# Reading an antibody interface on a DNA ligase

The target is a DNA ligase, or possibly a single domain of one. The binding site combines loops near the start of the chain with several strands and a short stretch of helix.

Target sequence: MVCPDCNGTLKGAGTLYSCSECGISWEILFKCEVCMNTVTQMSSCGSVSFFCDTCKHLKSRESMNKEFIRKG

The binder is an antibody Fv with a heavy chain (HC) and a light chain (LC), each numbered sequentially. Residues without a chain label belong to the target.

Starting design: VH: QVQLVQSGAEVKETGESLNISCKVSGNSITDRAISWVRQMPGNGLEWMGRINARISRTNYRPSFQGHVTISADKSTSTAYLQWRSLKASDTAMYYCARPLGEETGGRYLQQTSLIWGQGTMVTVSS VL: EIVMTQSPLTLPVTPGAPASISCRSSQSLVDSEGDTYLDWYLQKPGQSPQLLIYLVSKRYSGVPDRFSGSGSGTDFTLKISRVEAEDVGVYYCMQSGNKFDFGQGTRLEIK

Here is the predicted structure of the unmutated complex.
Amino acid sequence: MVCPDCNGTLKGAGTLYSCSECGISWEILFKCEVCMNTVTQMSSCGSVSFFCDTCKHLKSRESMNKEFIRKG
Amino acid sequence: QVQLVQSGAEVKETGESLNISCKVSGNSITDRAISWVRQMPGNGLEWMGRINARISRTNYRPSFQGHVTISADKSTSTAYLQWRSLKASDTAMYYCARPLGEETGGRYLQQTSLIWGQGTMVTVSS
Amino acid sequence: EIVMTQSPLTLPVTPGAPASISCRSSQSLVDSEGDTYLDWYLQKPGQSPQLLIYLVSKRYSGVPDRFSGSGSGTDFTLKISRVEAEDVGVYYCMQSGNKFDFGQGTRLEIK
């Protein structure tokens, strides 16, 4: 993912990322591309998955829309 | 509304210095990194580099490193593209560009989209 | 630096006909998170470039649904289902990962 401010590389895990170039921290909201509801991350046995409670489907990171909230 | 307003067209001779500007209107230049893009006559777009004025960091495409200087003045919210000695091959349209502003409520879409200045035509005769 | 290669470079189209523009990158545009950083811009005559498509296939707000993007890895396509007179201009693909690299442009013309 790239930083909304400067297109620098974002590094992080889950929903918390930092720009390697400018140092800004971002929270990522994963949105279901079908219903636009926020999808929560689930972890199981060292695996991460995303489930849309409205659509009742698993979602891939690349299929979901992403929104960024600046944290600092 | 955020706008990028560039300085006017320039007609120069080889060997002259030049400084063209890109003023951020509506927001501060420290809000987003500013890129410069060259478009030579009849040709496509070339990214030259960018400045992050908040942290005073520049990144250049290697082919432009040492040929141009990208800078910013925080107090005037203005980015600059500078030549010490122009060449005839510097004849081009120059755009500044930056990422779009935040969405309502402090959220940003995942997009790499740029808003663009109106362009500055630079003509260098030999 | 990633080389972006577009074809065709000039595309004459009858009004109402479909159009298709190809873009190929010299290396994969997929990052470690699975996102693919490929954008399409339109530069209309006398104007600055404007965003059409980002992340391969996502239409920017206000872009008509006759524009669609597809592709993966190194091969990408922009399609216009029915070309209109207002679609005239030069189309650029751009990789938008860390730095930007543009294709050469495809000039769409009405014949």

All structures and binding effects here come from computation, and none is a laboratory measurement. Each variant is built on the current lead, the best design so far, and compared with it.

## 1. What do HC Y108N and LC E33R do?

Prediction: The calculation strongly disfavors the pair.

In the starting design, HC Y108 in CDR-H3 rests against P4 and W26 and forms a backbone hydrogen bond with F68. LC E33 in CDR-L1 hydrogen-bonds to Y17 and makes a salt bridge with R61. The variant cannot be placed reliably, so losing the ring and reversing the charge are both only plausible causes.

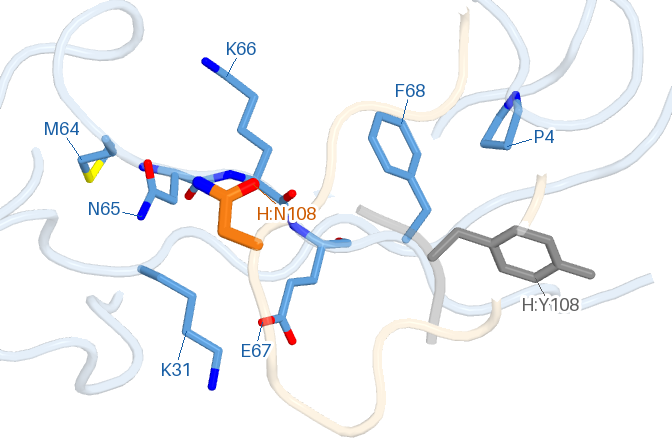
HC Y108N laid onto the earlier pose near P4 and F68, with the old side chain gray, the new one orange and target residues blue. Throughout, dashed lines are the polar contacts of just the one model drawn; a bond that most other predictions lack is treated as absent in the text.

## 2. How does LC G34L fare?

Prediction: It is predicted to strengthen binding and becomes the current lead.

This CDR-L1 glycine only grazes E62, in the target's helix. Leucine packs against it, probably helping by covering surface that glycine cannot reach. HC Y108 also gains contact with R70.

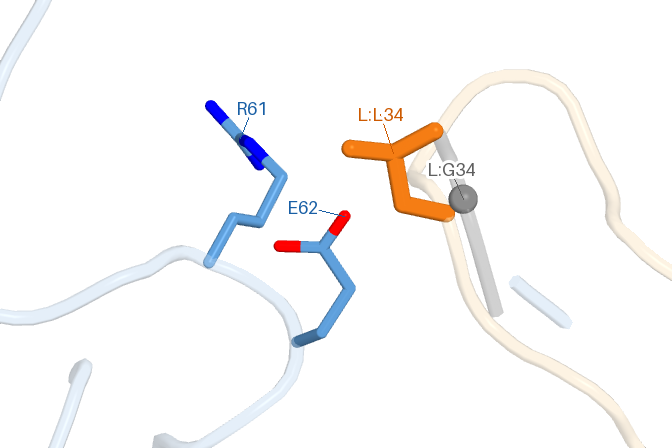
LC G34L beside R61 and E62.

## 3. What follows from HC R32K with LC Y60A?

Prediction: The variant is superior by the score, and both mutations carry forward.

In CDR-H1, lysine keeps arginine's salt bridge with D5 and still sits near the positive R70. LC position 60, in CDR-L2, has no lasting target contact before or after. HC R50 gains packing on N7 while HC T112 leaves V2, but these shifts do not clearly explain the gain.

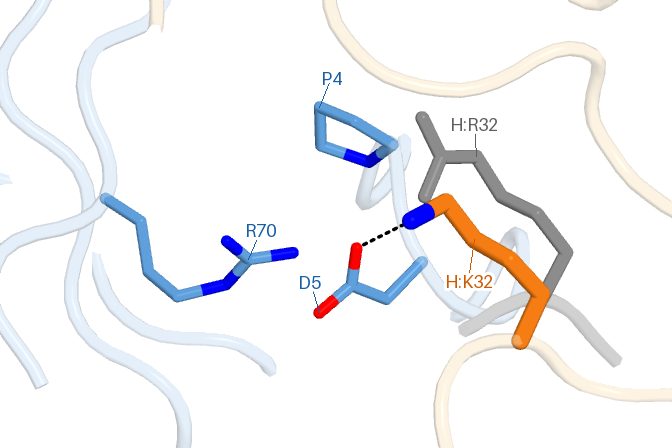
HC R32K with P4, D5 and R70.

## 4. What about HC R50L and LC Y37R?

Prediction: Binding is predicted to weaken sharply.

HC R50 in CDR-H2 bonds to the C6 backbone and pairs with E21, and leucine's side chain can do neither. LC Y37 in CDR-L1 covers M1 and V2, a hydrophobic patch less suited to arginine. No dependable structure emerges to show which change matters more.

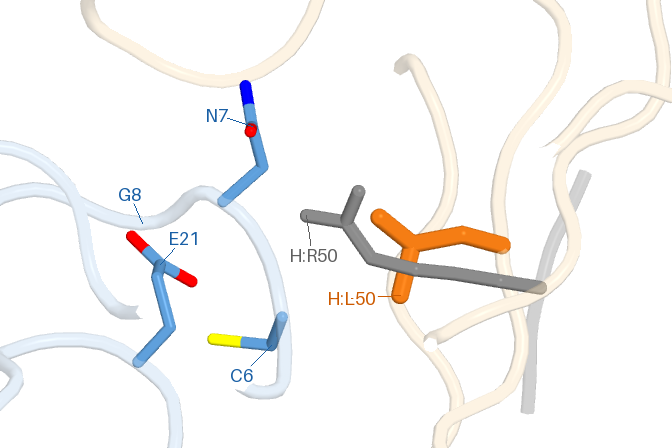
HC R50L near C6, N7 and E21.

## 5. How do HC G101T and LC L34G compare?

Prediction: The score is essentially unchanged, so the current lead stays.

Threonine gives CDR-H3 a new contact with P4, while the return to glycine gives up the packing on E62. A gain and a loss may be cancelling.

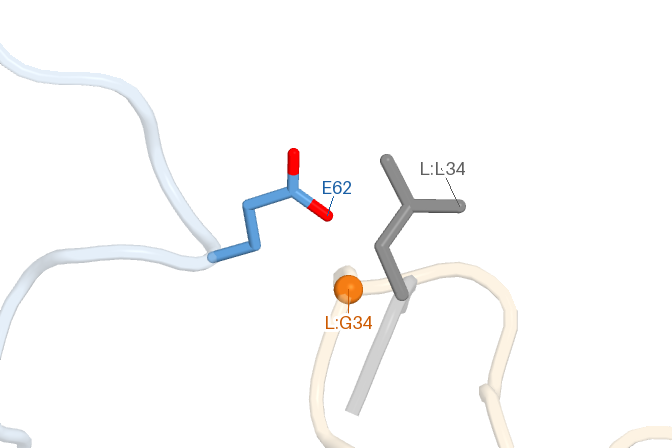
LC L34G beside E62.

## 6. What happens with HC K32R and LC N98S?

Prediction: The calculation disfavors this combination.

The restored arginine makes the same contacts as lysine. In CDR-L3, however, LC N98 hydrogen-bonds to N7, T9 and E21, whereas serine only brushes the target. That lost network is the more visible explanation, though the reversion could contribute.

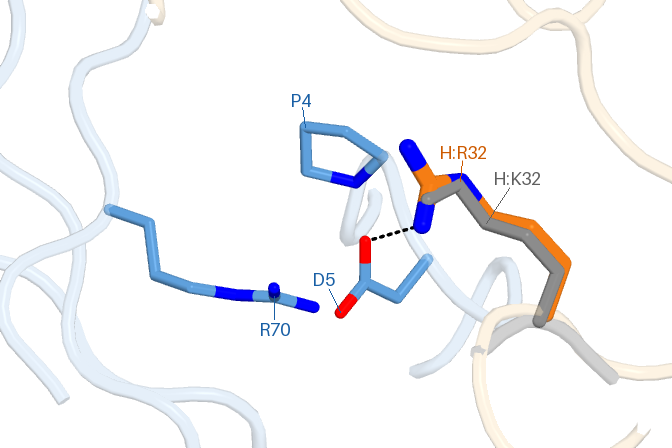
HC K32R with P4, D5 and R70.

## 7. And HC G106N with LC N98S?

Prediction: This variant is inferior by the score.

HC position 106, in CDR-H3, stays in faint contact with F68 and I69. Serine again loses the hydrogen bonds of LC N98. Seeing the same loss with a different partner mutation suggests that asparagine's longer reach and amide group matter here.

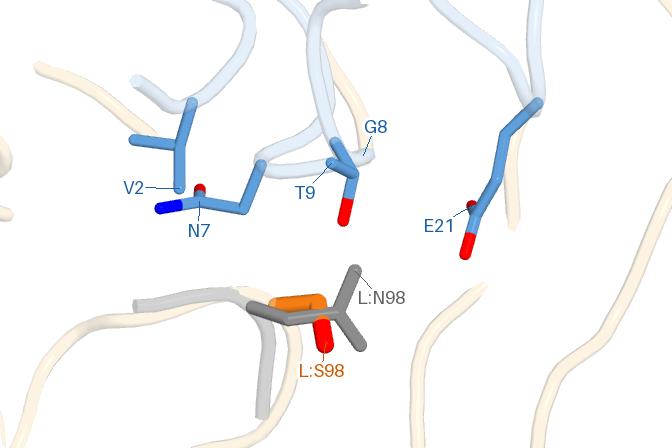
LC N98S near N7, T9 and E21.

## 8. What does LC G97L do alone?

Prediction: It is predicted to weaken binding substantially.

Leucine, like the CDR-L3 glycine it replaces, hardly meets V2 and N7. Elsewhere, HC R50 stops packing on N7 and LC E33 on Y17. These changes do not readily explain so large a drop; the loop may need glycine's small size or flexibility.

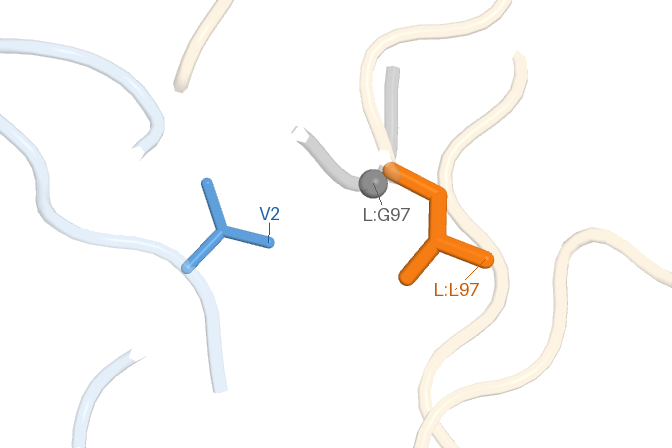
LC G97L beside V2.

## 9. How do HC Y108F and HC Q110T fare?

Prediction: The pair is far inferior by the score.

Phenylalanine keeps W26 and F68 but loses P4 and R70, including tyrosine's hydrogen bond to R70. Threonine retains glutamine's backbone bond with K66 but no longer packs against that residue. Both the hydroxyl and glutamine's length may matter in this part of CDR-H3.

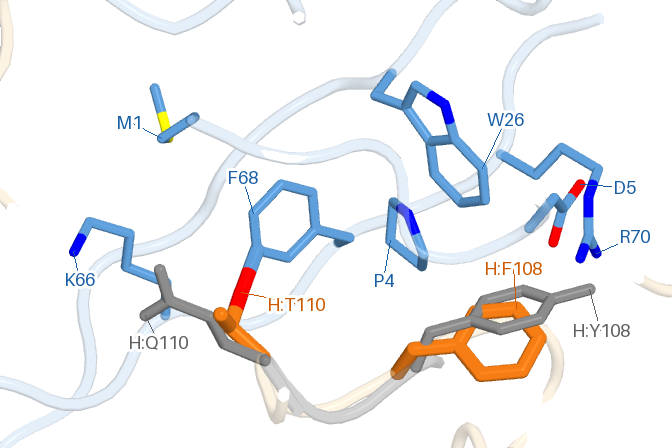
HC Y108F and HC Q110T among P4, W26, K66, F68 and R70.

## 10. What comes of HC R50Y and HC R107L?

Prediction: A large loss of binding is predicted.

Tyrosine gives up the links from HC R50 to C6, N7 and E21, keeping just a trace of contact with C6. In CDR-H3, HC R107 lies against L29 and pairs with E67, despite the nearby positive K31; leucine packs on I69 instead. Leaving both glutamates without these partners probably outweighs the new packing.

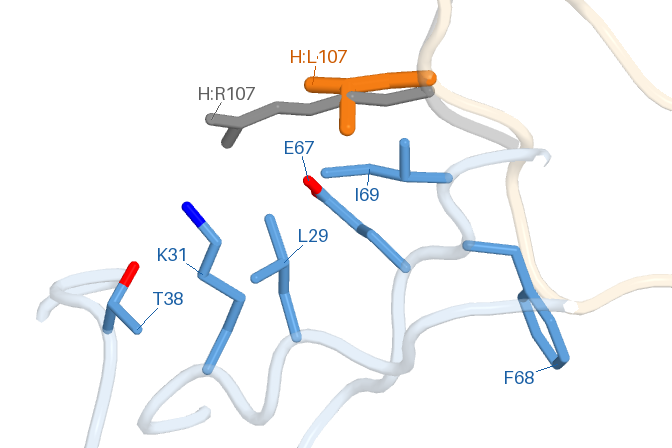
HC R107L near L29, K31, E67 and I69.

## 11. What about HC N59D with LC S96F?

Prediction: The variant is disfavored by the calculation.

HC N59 in CDR-H2 hydrogen-bonds to E21, whereas aspartate puts a negative charge beside that glutamate. In CDR-L3, phenylalanine trades a backbone hydrogen bond with N7 for packing on V2. Either change could be responsible.

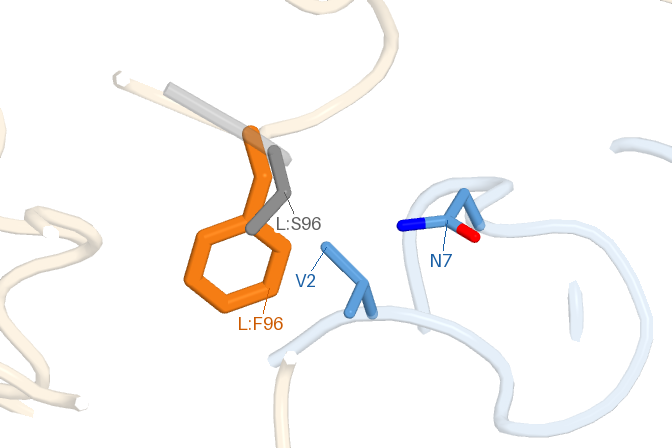
LC S96F with V2 and N7.

## 12. What does LC Y37R do by itself?

Prediction: It is predicted to weaken binding.

Arginine still touches V2 but loses tyrosine's packing on M1 and its hydrogen bond to the V2 backbone. An aromatic ring with a polar tip seems better suited to this chain end. The drop is smaller than in variant 4, suggesting that HC R50L added to the penalty there.

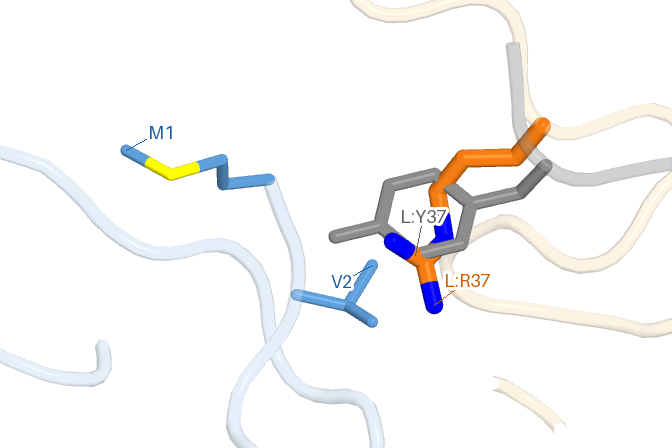
LC Y37R beside M1 and V2.

## 13. How do HC Q110T and LC N98V compare?

Prediction: They fall far below the current lead by the score.

This time threonine holds no stable target contact, losing both K66 and F68. Valine has no polar side-chain group, and the hydrogen bonds from LC N98 to N7, T9 and E21 disappear. Loosening separate parts of the site at once may explain the large effect.

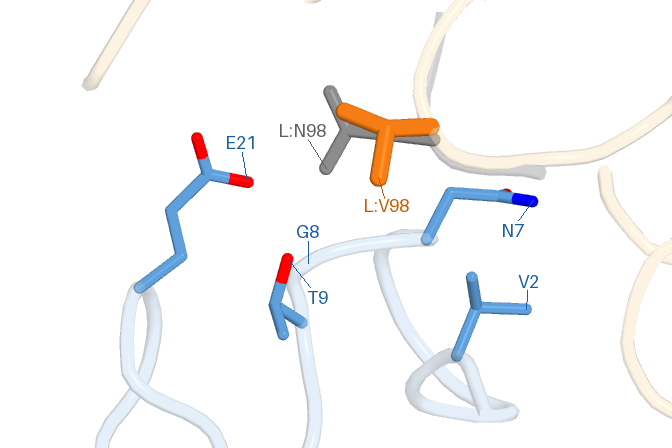
LC N98V near N7, T9 and E21.

## 14. What follows from HC R107Y and LC F100N?

Prediction: The calculation heavily disfavors the variant.

Tyrosine cannot reproduce the salt bridge from HC R107 to E67, and asparagine removes the CDR-L3 ring that lies against N7. The modelled placement is too uncertain to reveal new contacts, so both explanations remain tentative.

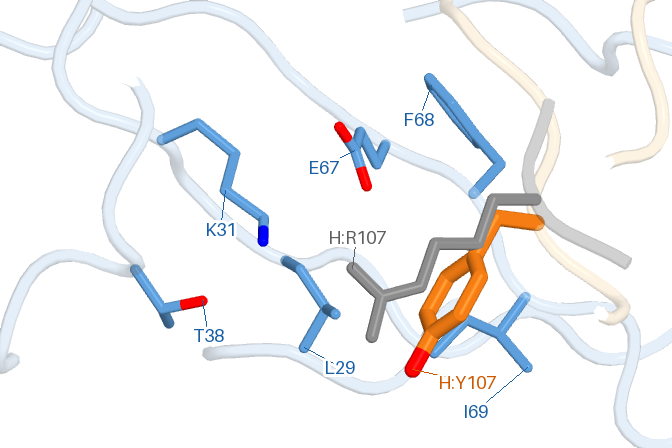
HC R107Y near L29, K31 and E67.

## 15. What happens with HC P99I and HC G101T?

Prediction: Binding is predicted to strengthen, and this variant becomes the current lead.

At the start of CDR-H3, proline only skims P4 and D5, while isoleucine packs against C6 and N7. Threonine hydrogen-bonds to the P4 backbone, where glycine made no lasting contact, and HC T112 gains a bond to N7. Together they appear to fit this target loop more closely.

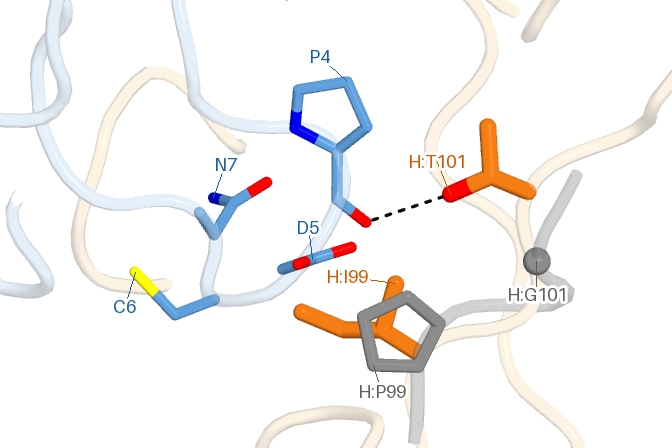
HC P99I and HC G101T along P4, D5, C6 and N7.

## 16. What do HC I99P and HC L100I do?

Prediction: The result is inferior by the score.

Proline gives up the packing on C6 and N7, and the hydrogen bonds from HC T101 and HC T112 vanish too. HC position 100 stays clear of the target with either side chain. This points to a role for HC I99, although its neighbor could affect the loop's shape.

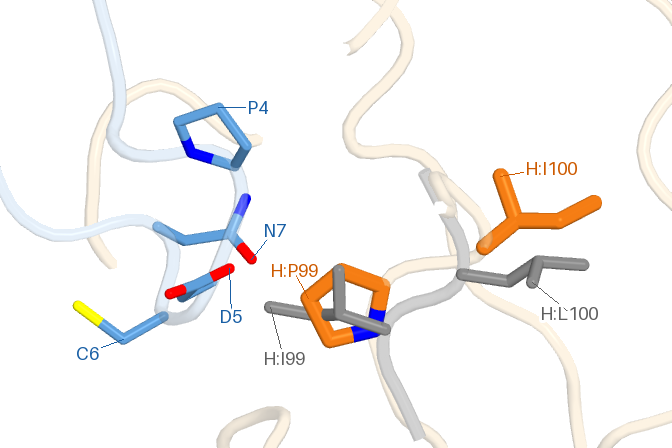
HC I99P and HC L100I near P4, D5, C6 and N7.

## 17. How do HC T112Y and LC E33Y fare?

Prediction: Together they are predicted to weaken binding.

In CDR-H3, tyrosine swaps threonine's hydrogen bond to N7 for packing on V2. In CDR-L1, tyrosine keeps contact with M1 and Y17 and bonds to the G12 backbone, but loses the Y17 hydrogen bond and R61 salt bridge. The bulky rings may suit these polar spots poorly.

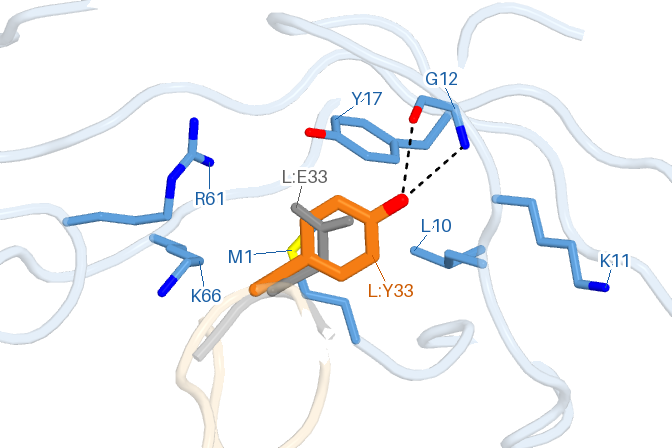
LC E33Y among M1, G12, Y17 and R61.

## 18. What about LC E33D?

Prediction: The calculation is about neutral, and the current lead is retained.

The shorter acid keeps its contacts with M1 and Y17 and adds a hydrogen bond to the M1 backbone. The R61 salt bridge and the bond from HC T112 to N7 both go. Neither looks essential, so their loss may not explain variant 17.

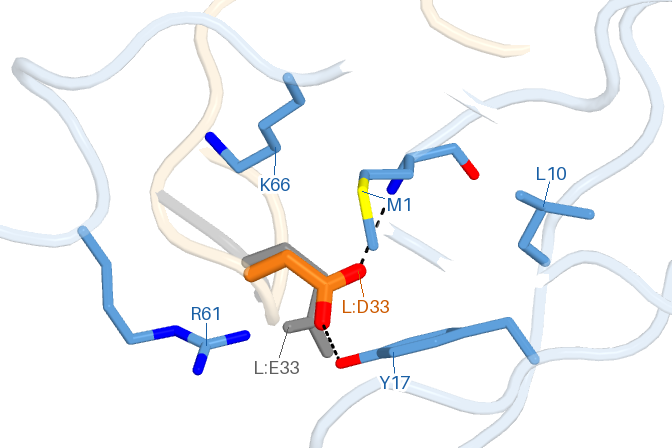
LC E33D with M1, Y17 and R61.

## What this target wants from a binder

The best design overall is variant 15, carrying HC R32K, P99I and G101T with LC G34L and Y60A. It is far superior to the start by the score, and its predicted interface is moderately confident.

Final design: VH: QVQLVQSGAEVKETGESLNISCKVSGNSITDKAISWVRQMPGNGLEWMGRINARISRTNYRPSFQGHVTISADKSTSTAYLQWRSLKASDTAMYYCARILTEETGGRYLQQTSLIWGQGTMVTVSS VL: EIVMTQSPLTLPVTPGAPASISCRSSQSLVDSELDTYLDWYLQKPGQSPQLLIYLVSKRASGVPDRFSGSGSGTDFTLKISRVEAEDVGVYYCMQSGNKFDFGQGTRLEIK

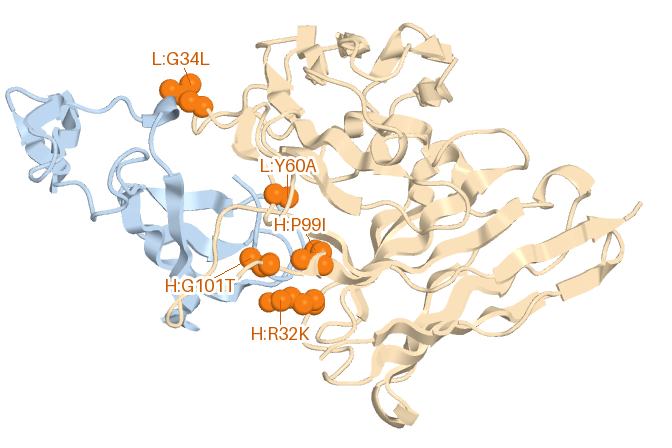
The final complex, with the target pale blue, the binder pale orange and side chains that differ from the start as orange spheres.

The predictions favor a close fit around the target loop from P4 to T9: hydrophobic HC I99 against C6 and N7, small polar HC T101 at the P4 backbone, and the amide of LC N98 reaching T9 and E21. They also favor positive side chains facing acidic residues, with HC K32 at D5, HC R50 at E21 and HC R107 at E67.

Tyrosine is preferred at LC 37, over M1 and V2, and at HC 108, against P4, W26 and F68. The long HC Q110 spans K66 and F68, LC L34 adds packing on E62, and either acid serves at LC 33.

The calculations argue against bulk at LC G97 and arginine at LC 37, each tested alone. More tentatively, since the evidence comes from paired mutations, they disfavor removing the salt-bridging arginines, placing an acid beside E21, or trading the CDR-L3 hydrogen bonds for hydrophobic side chains.